The surface covered by this nanobody, on a glutaredoxin domain-containing protein, spans one face of a helix, the neighbouring strands and the loops around them. The helix carries acidic side chains, while one loop presents lysines.

Target sequence: MKQIDWYYHRNSCNSCTKAQEFLEQNNLTPVETVNCKKEPIDAGELKERLKKVDRVLVTRGKKILELDPKADAEEILSTAIGRSGNLRAPSMRQGSLLLVGYNDEIYTRLQ

Starting nanobody: QVQLQESGGGLVQAGDSLRLSCAASGRTDDIEYMGWFRQAPGKEREFVAASRLSTYYADSVKGRFTISRNNAKNTVYLQMNSLKPEDTAVYYCVAAEFLWKKYLHQRGAYDYWGQGTQVTVSS

Modelled complex:
């Protein structure tokens, strides 16, 4: 698998536990690890991080929304940002691909 | 901050068992990893065991030591069976808010350290 550029993590979160286990089972250690409590990623910071992204996958239950930062900027912010005003965890970027959230299917999209 | 207090050390004979305890206090809500390192006379501190969802052991203690955790009491235990003279060391409780598994054996991966408890195993 290709390198994970950054990984956004929340402690005491079942989805984040599953994400960490997946990455460790695949011998992937992200270049940057961001703790959501210490360094929350708000909408402004997400916009900056989207500049290197050309494809966004966001979980909604068992489904995955596929979004384009150029065409779907508003929808990305509304679906990837939670009620706290911050990016949903777990999230990660691999190259130009951003994954937001966790379900059984989303990590099959990693390269 | 987090403070760690070990207990249960002592002098035992080879083949005996001993149980160490470590209580965490302070801001413990963010602690995901708790574990143990040890330092034998004249040696560097070395990894013994850690607990999160899974348990992890140094090869030298696998099958003899068991780590367990009571999250309600913020306490980790190390059950040490079939003790050998080479297990003689100061045992340190450790904790981390987050770490990657590949760094489990590294002292620098752990944010908090107890003061240590002496375990002496006579032949």
């Amino acid at each position: 698998m290709k390198q994970i550029d950054w990984y956004y993590h929340r402690n005491s979160c079942n989805s984040c536990t599953k994400a960490q286990e997946f990455l460790e089972q695949n011998n992937l250690t992200p270049v940057e690890t961001v703790n959501c409590k210490k360094e929350p990623i708000d909408a402004g910071e997400l916009k900056e991080r989207l500049k290197k992204v050309d494809r966004v996958l966001v979980t909604r239950g068992k489904k995955i929304l596929e979004l384009d930062p150029k065409a779907d900027a508003e929808e990305i912010l509304s679906t990837a940002i939670g009620r706290s005003g911050n990016l949903r965890a777990p999230s990660m970027r691999q190259g130009s691909l951003l994954l937001v959230g966790y379900n059984d299917e989303i990590y099959t999209r990693l390269q | 901050q987090v403070q760690l207090q070990e207990s249960g050390g002592g002098l035992v004979q080879a083949g005996d068992s001993l149980r160490l305890s470590c209580a965490a206090s302070g801001r413990t809500d963010d602690i995901e990893y708790m574990g143990w390192f040890r330092q034998a006379p004249g040696k560097e501190r070395e990894f013994v065991a850690a607990s999160r969802l899974s348990t992890y052991y140094a090869d030298s203690v696998k099958g003899r030591f068991t780590i367990s955790r009571n999250n309600a009491k913020n306490t980790v235990y190390l059950q040490m069976n079939s003790l050998k003279p080479e297990d003689t060391a100061v045992y340190y409780c450790v904790a981390a808010e987050f770490l990657w598994k590949k760094y489990l054996h590294q002292r620098g991966a752990y944010d908090y350290w107890g003061q240590g408890t002496q375990v002496t195993v006579s032949s």

Numbering runs sequentially along each chain rather than by an antibody scheme. In the starting design, the binder's CDR3 lays F98 against target H9, Q20 and T33, and sets W100 between the helix, strand residue Y7 and the loop around P30. Binder D30 and E97 form salt bridges with target K37 and K38, respectively, while CDR2 meets the helix.

All structures here are computer models, and every effect on binding is predicted from them rather than measured. Each trial mutates the baseline, the best design so far, and its mutations are kept only if the variant does better.

## Trial 1: E32->N and W100->F

Grafting E32->N and W100->F onto the starting design improves its predicted grip on the target. Binder E32 lay against target N11 and hydrogen-bonded to the S12 backbone, whereas N32 bonds to Q20. F100 keeps tryptophan's packing partners but, lacking a ring NH, loses the hydrogen bond to target T33. Binder Y33 also switches from target Q20 to E24. The smaller ring may fit better, or the neutral amide may suit its surroundings. Both mutations enter the baseline.

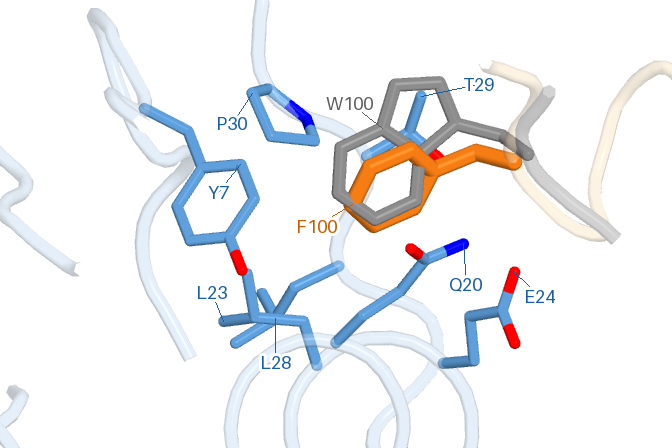
W100->F among target Y7, Q20, L23, E24 and P30, with the old side chain gray, the new one orange and target residues blue. Throughout, dashed lines are the polar contacts of just the one model drawn; the text counts only contacts that most of the models share.

## Trial 2: F98->L and K101->P

With F98->L and K101->P, the predicted affinity rises. L98 keeps target H9 and T33 but lets go of Y7. P101 still rests against target E24, without lysine's hydrogen bonds to E24 and N27, and CDR2 loses hydrogen bonds too. These losses do not explain the gain, though proline may stiffen CDR3 in a useful shape. Both mutations are carried forward.

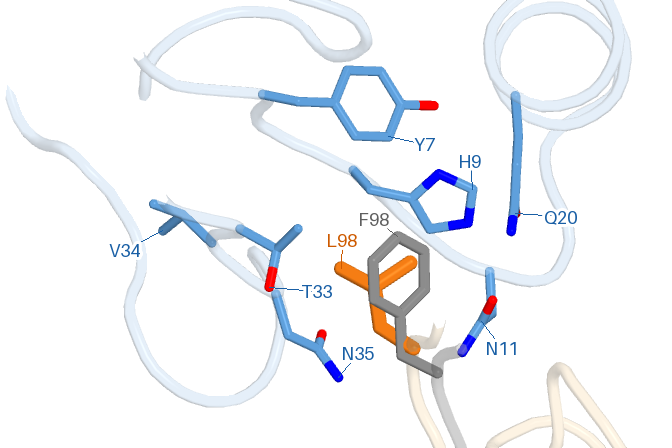
F98->L beside target Y7, H9 and T33.

## Trial 3: D29->N and S54->K

If the binder undergoes D29->N and S54->K, the complex is expected to form far less readily. Binder residue 29 only grazes target N11 and S12 in either form. S54 brushed target E21, and K54 finds no lasting partner. Both mutations make the binder more positive, but such faint contacts leave the large loss unexplained.

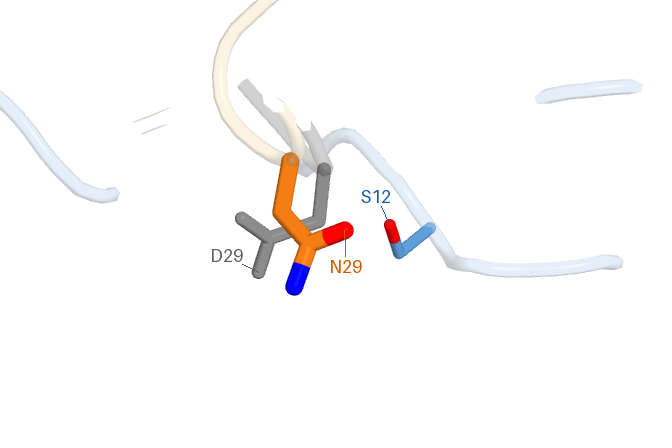
D29->N near target S12.

## Trial 4: I31->V and Y33->G

Adding I31->V and Y33->G to the baseline greatly loosens its modelled grip. Binder I31 hardly reached target N11, but Y33 both leaned on and hydrogen-bonded to E24. The variant cannot be placed reliably on the target. Glycine removes the whole side chain and frees the backbone, making it the likelier cause, although valine may contribute.

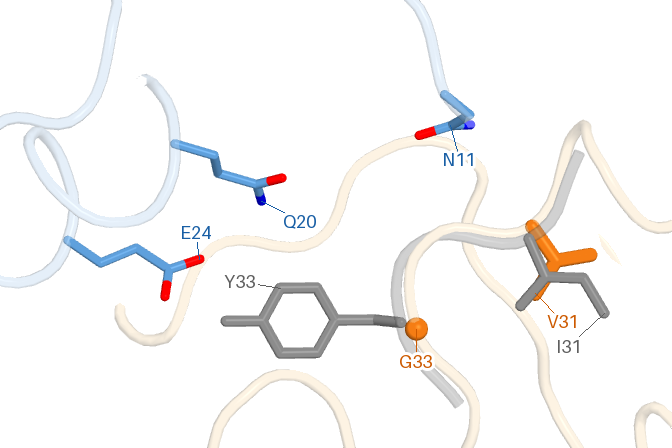
Y33->G and I31->V with target N11, Q20 and E24.

## Trial 5: S54->K and Y103->H

With S54->K and Y103->H, the computed affinity falls. Binder residue 54 trades a glancing contact with target E21 for one with Q25. Y103 sat against target T29, which the smaller histidine only skims. Reduced packing or the added charge may outweigh a new hydrogen bond from binder N32 to target N11.

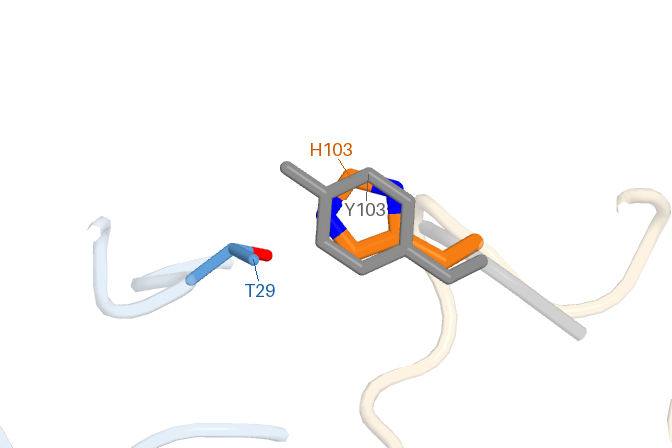
Y103->H beside target T29.

## Trial 6: D29->Q and L98->K

After D29->Q and L98->K, the complex is predicted to form much less readily. Binder D29 was at the fringe, near target N11 and S12, while L98 covered H9 and T33. No dependable bound structure emerges. A plausible cost is that lysine must shed water from its charged tip to occupy leucine's place on the strands.

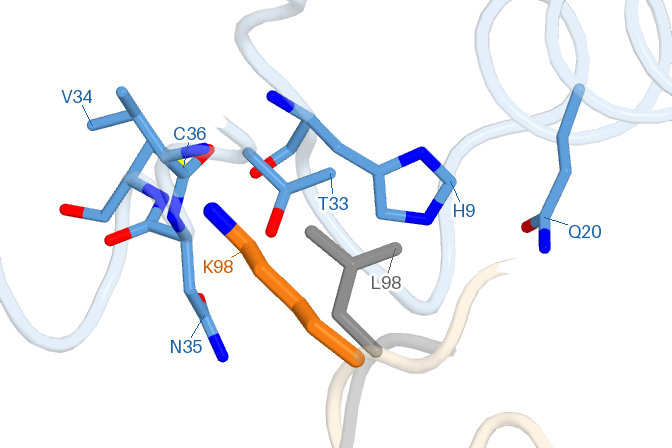
L98->K laid onto the baseline's pose, near target H9, T33 and N35.

## Trial 7: R52->I and L98->V

Introducing R52->I and L98->V sharply weakens the predicted grip. Binder R52 lay along target Q20 and formed salt bridges with E21 and E24, which isoleucine cannot do. Valine at 98 is shorter than leucine and may fall short of target H9 and T33. Both explanations are inferences, since the variant's placement is uncertain.

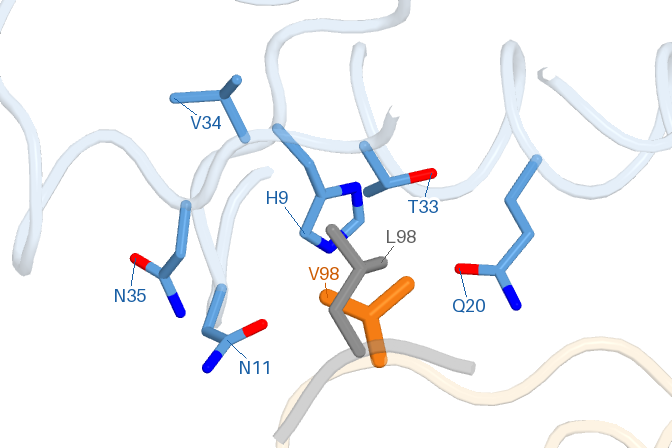
L98->V with target H9, T33 and N35.

## Trial 8: L53->K and Q106->R

With L53->K and Q106->R, the modelled affinity rises. Binder K53 lies against target E21 just as leucine did, and residue 106 has no consistent contact before or after. Positive charge near the acidic helix may help, but no new contact accounts for the gain. Both mutations join the baseline.

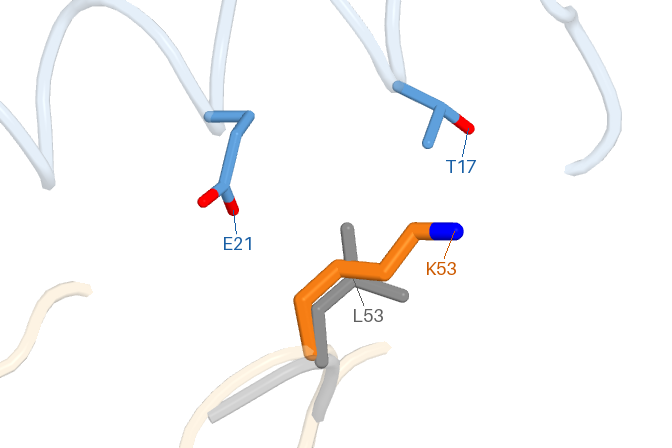
L53->K beside target T17 and E21.

## Trial 9: E97->R and F100->V

If the binder takes on E97->R and F100->V, the complex is expected to assemble far less readily. Binder E97 paired with target K38, which arginine would tend to repel. F100 nestled among target Y7, Q20, L23, E24, P30 and T33, a space valine is probably too small to fill. The variant has no trustworthy model in which to check either idea.

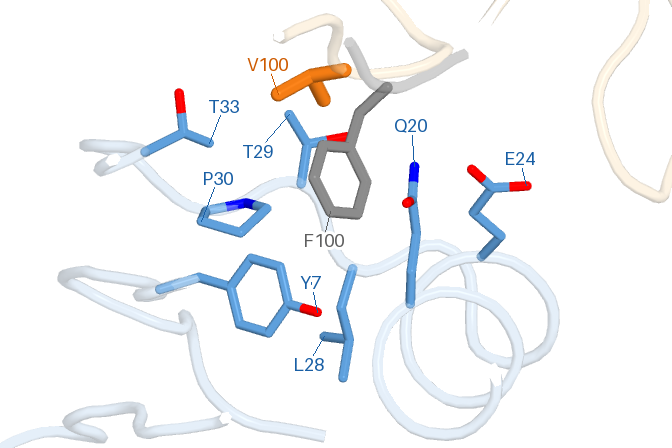
F100->V superimposed on the baseline's pose, among target Y7, Q20, E24 and P30.

## Trial 10: N32->L and K102->L

Grafting N32->L and K102->L onto the baseline greatly loosens its computed grip. L32 still touches target Q20 but cannot hydrogen-bond to it, while L102 meets target T29 as lysine did. Binder K53 gains a salt bridge to target E21, and L98 reaches target N35, yet these do not compensate. Covering the Q20 amide with a nonpolar group may be the expensive step.

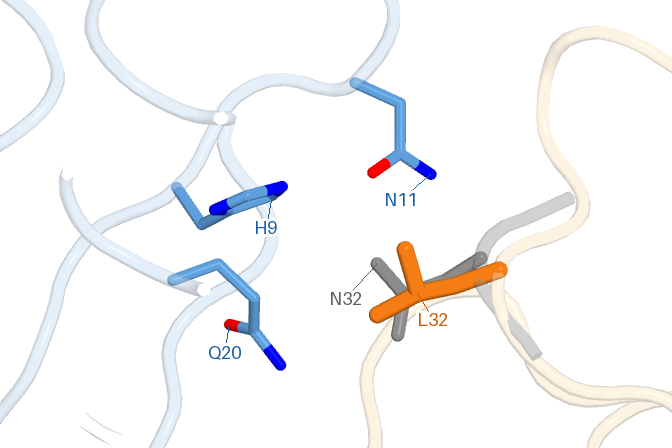
N32->L near target H9, N11 and Q20.

## Trial 11: N32->E and F100->W

With N32->E and F100->W, the predicted affinity falls steeply. E32 loses the hydrogen bond to target Q20 and only brushes the surface. W100 regains its bond to target T33, and binder D30 adds contacts with N11 and S12, but binder Y33 no longer leans on E24. This reverses trial 1 and supports the same preference, again without separating the two positions.

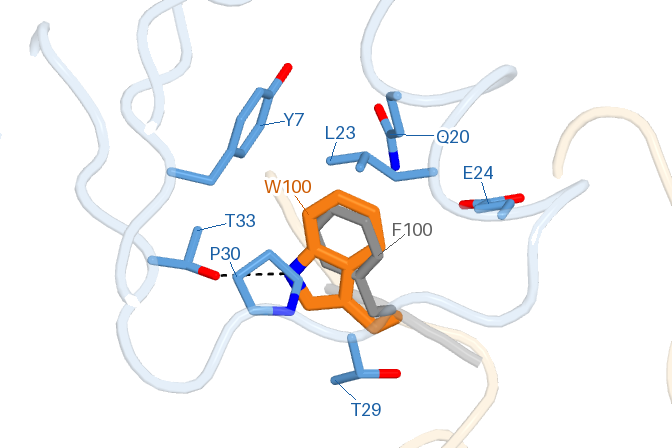
F100->W among target Y7, L23, E24, P30 and T33.

## Trial 12: R27->S and L98->F

After R27->S and L98->F, the complex is predicted to form far less readily. Serine removes a positive charge close to target K37, and F98 adds target Y7 and Q20 to leucine's partners. Both look helpful, so the contacts explain little. Binder F100 does shift from target T33 to T29, suggesting that a ring at 98 may crowd it.

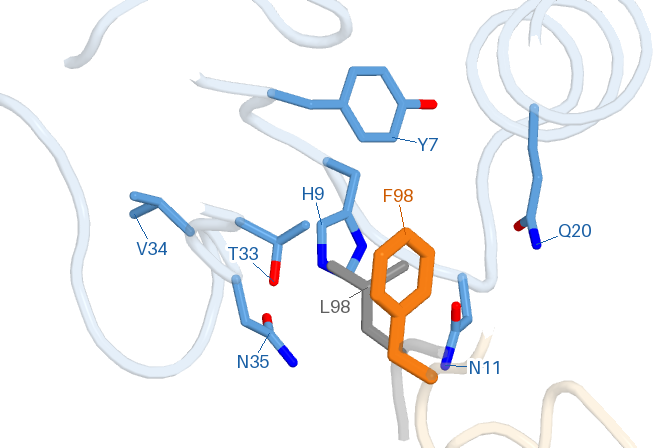
L98->F beside target Y7, H9, Q20 and T33.

## Trial 13: E97->F and K102->R

Adding E97->F and K102->R loosens the modelled grip. F97 keeps the backbone hydrogen bond to target N11 and spreads over H9, N11 and N35, but gives up the salt bridge to K38. R102 stays against target T29. Elsewhere, binder N32 and L98 gain contacts while Y33 and F100 lose some packing. The new nonpolar contact may be a poor exchange for the charge pair.

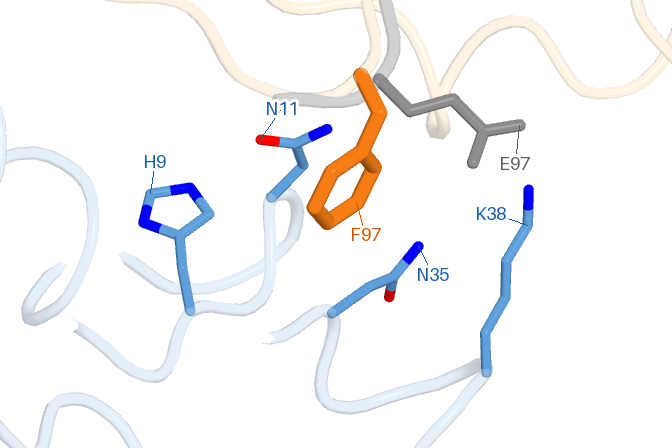
E97->F with target H9, N11, N35 and K38.

## Trial 14: N32->E and P101->I

With N32->E and P101->I, the computed affinity drops sharply. Binder N32 hydrogen-bonded to target Q20, and P101 rested on E24; the variant settles into no clear binding arrangement. Glutamate's side chain cannot donate a hydrogen bond as asparagine's can, and isoleucine lifts proline's restraint on the loop. Either could matter.

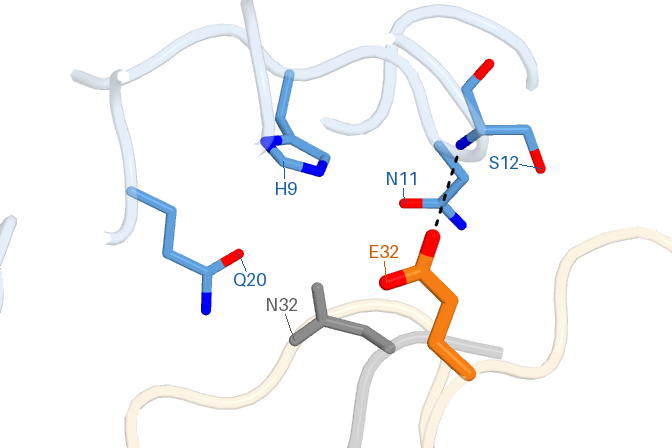
N32->E near target H9, N11, S12 and Q20.

## Trial 15: I31->H and L98->N

If the binder undergoes I31->H and L98->N, the complex is expected to form much less readily. Its new contacts cannot be read with confidence. Asparagine is near leucine in size but polar, and probably covers target H9 and T33 poorly. Binder I31 scarcely met target N11, though replacing it could disturb the shape of CDR1.

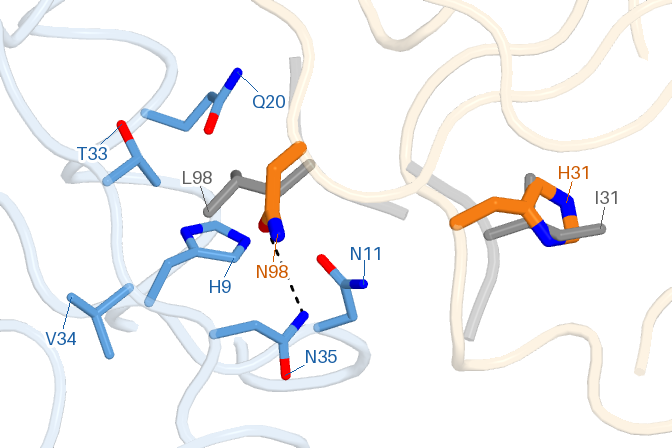
L98->N and I31->H with target H9, N11 and T33.

## Trial 16: N32->S and F100->W

Introducing N32->S and F100->W greatly weakens the predicted grip. Serine is polar but apparently too short to reach target Q20, and it holds no other contact. W100 again hydrogen-bonds to target T33. As in trial 11, a design with that bond fares much worse than one with N32 and F100.

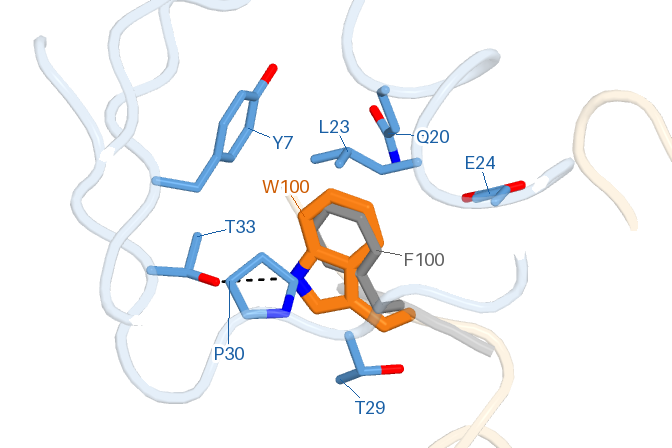
F100->W beside target Y7, Q20, T29 and T33.

## Trial 17: F100->A and Y103->L

With F100->A and Y103->L, the modelled affinity falls a long way. No convincing complex is obtained. Alanine would leave most of the ring's space between target Y7, L23 and P30 empty, and leucine may not reproduce the contact of binder Y103 with target T29. Like trial 9, this is consistent with a need for bulk at position 100.

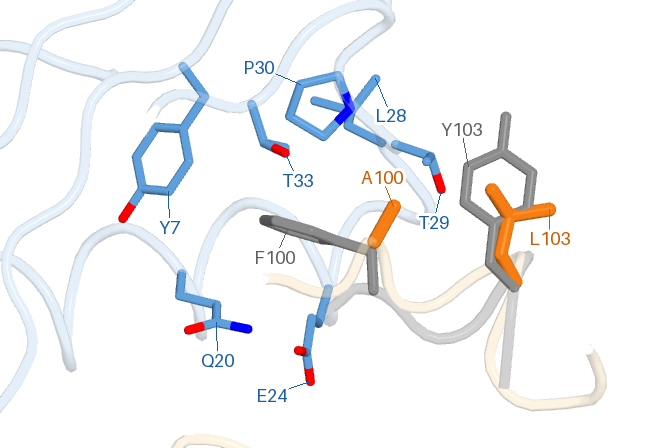
F100->A and Y103->L laid onto the baseline's pose, near target Y7, E24, T29 and P30.

## Trial 18: Y33->N and R52->L

After Y33->N and R52->L, the complex is predicted to assemble far less readily. Both original residues held target E24, and R52 also engaged Q20 and E21. Leucine has no charge and asparagine lacks tyrosine's reach, so the hold on the helix probably suffers, although the variant's position is too uncertain to show it.

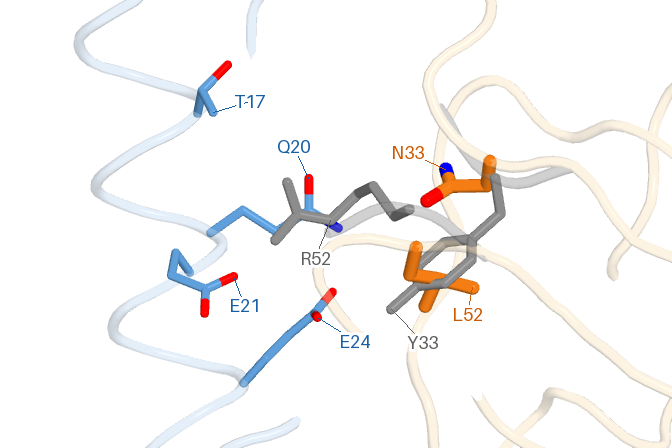
R52->L and Y33->N placed on the baseline's pose, with target Q20, E21 and E24.

## What this target wants

The best design is the one from trial 8, carrying E32->N, L53->K, F98->L, W100->F, K101->P and Q106->R. It is predicted to bind far better than the start, and its interface is modelled with confidence.

Final sequence: QVQLQESGGGLVQAGDSLRLSCAASGRTDDINYMGWFRQAPGKEREFVAASRKSTYYADSVKGRFTISRNNAKNTVYLQMNSLKPEDTAVYYCVAAELLFPKYLHRRGAYDYWGQGTQVTVSS

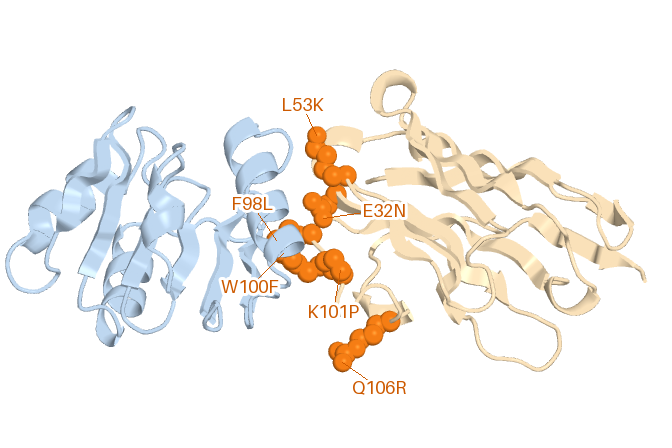
The final complex, with the target pale blue, the binder pale orange and side chains that differ from the start as orange spheres.

Because mutations came in pairs, preferences at single positions remain inferences. The predictions favor a nonpolar CDR3 core of well-matched size: phenylalanine at 100 between the target's helix and strands, leucine at 98 over target H9 and T33, and proline at 101 against E24, with binder Y103 resting on T29.

Around this core they favor matched polar partners. Binder N32 offers an amide to target Q20, Y33 and R52 hold the acidic helix, and K53 lies beside target E21. Acidic side chains at binder positions 30 and 97 answer target K37 and K38.

The predictions go against designs that shrink residue 33 or 100, put a polar side chain at 98, strip the charge from 52 or 97, or give up the hydrogen bond from 32. They also caution against adding bulk merely to gain contacts, since the designs with a larger ring at 98 or 100 fare worse.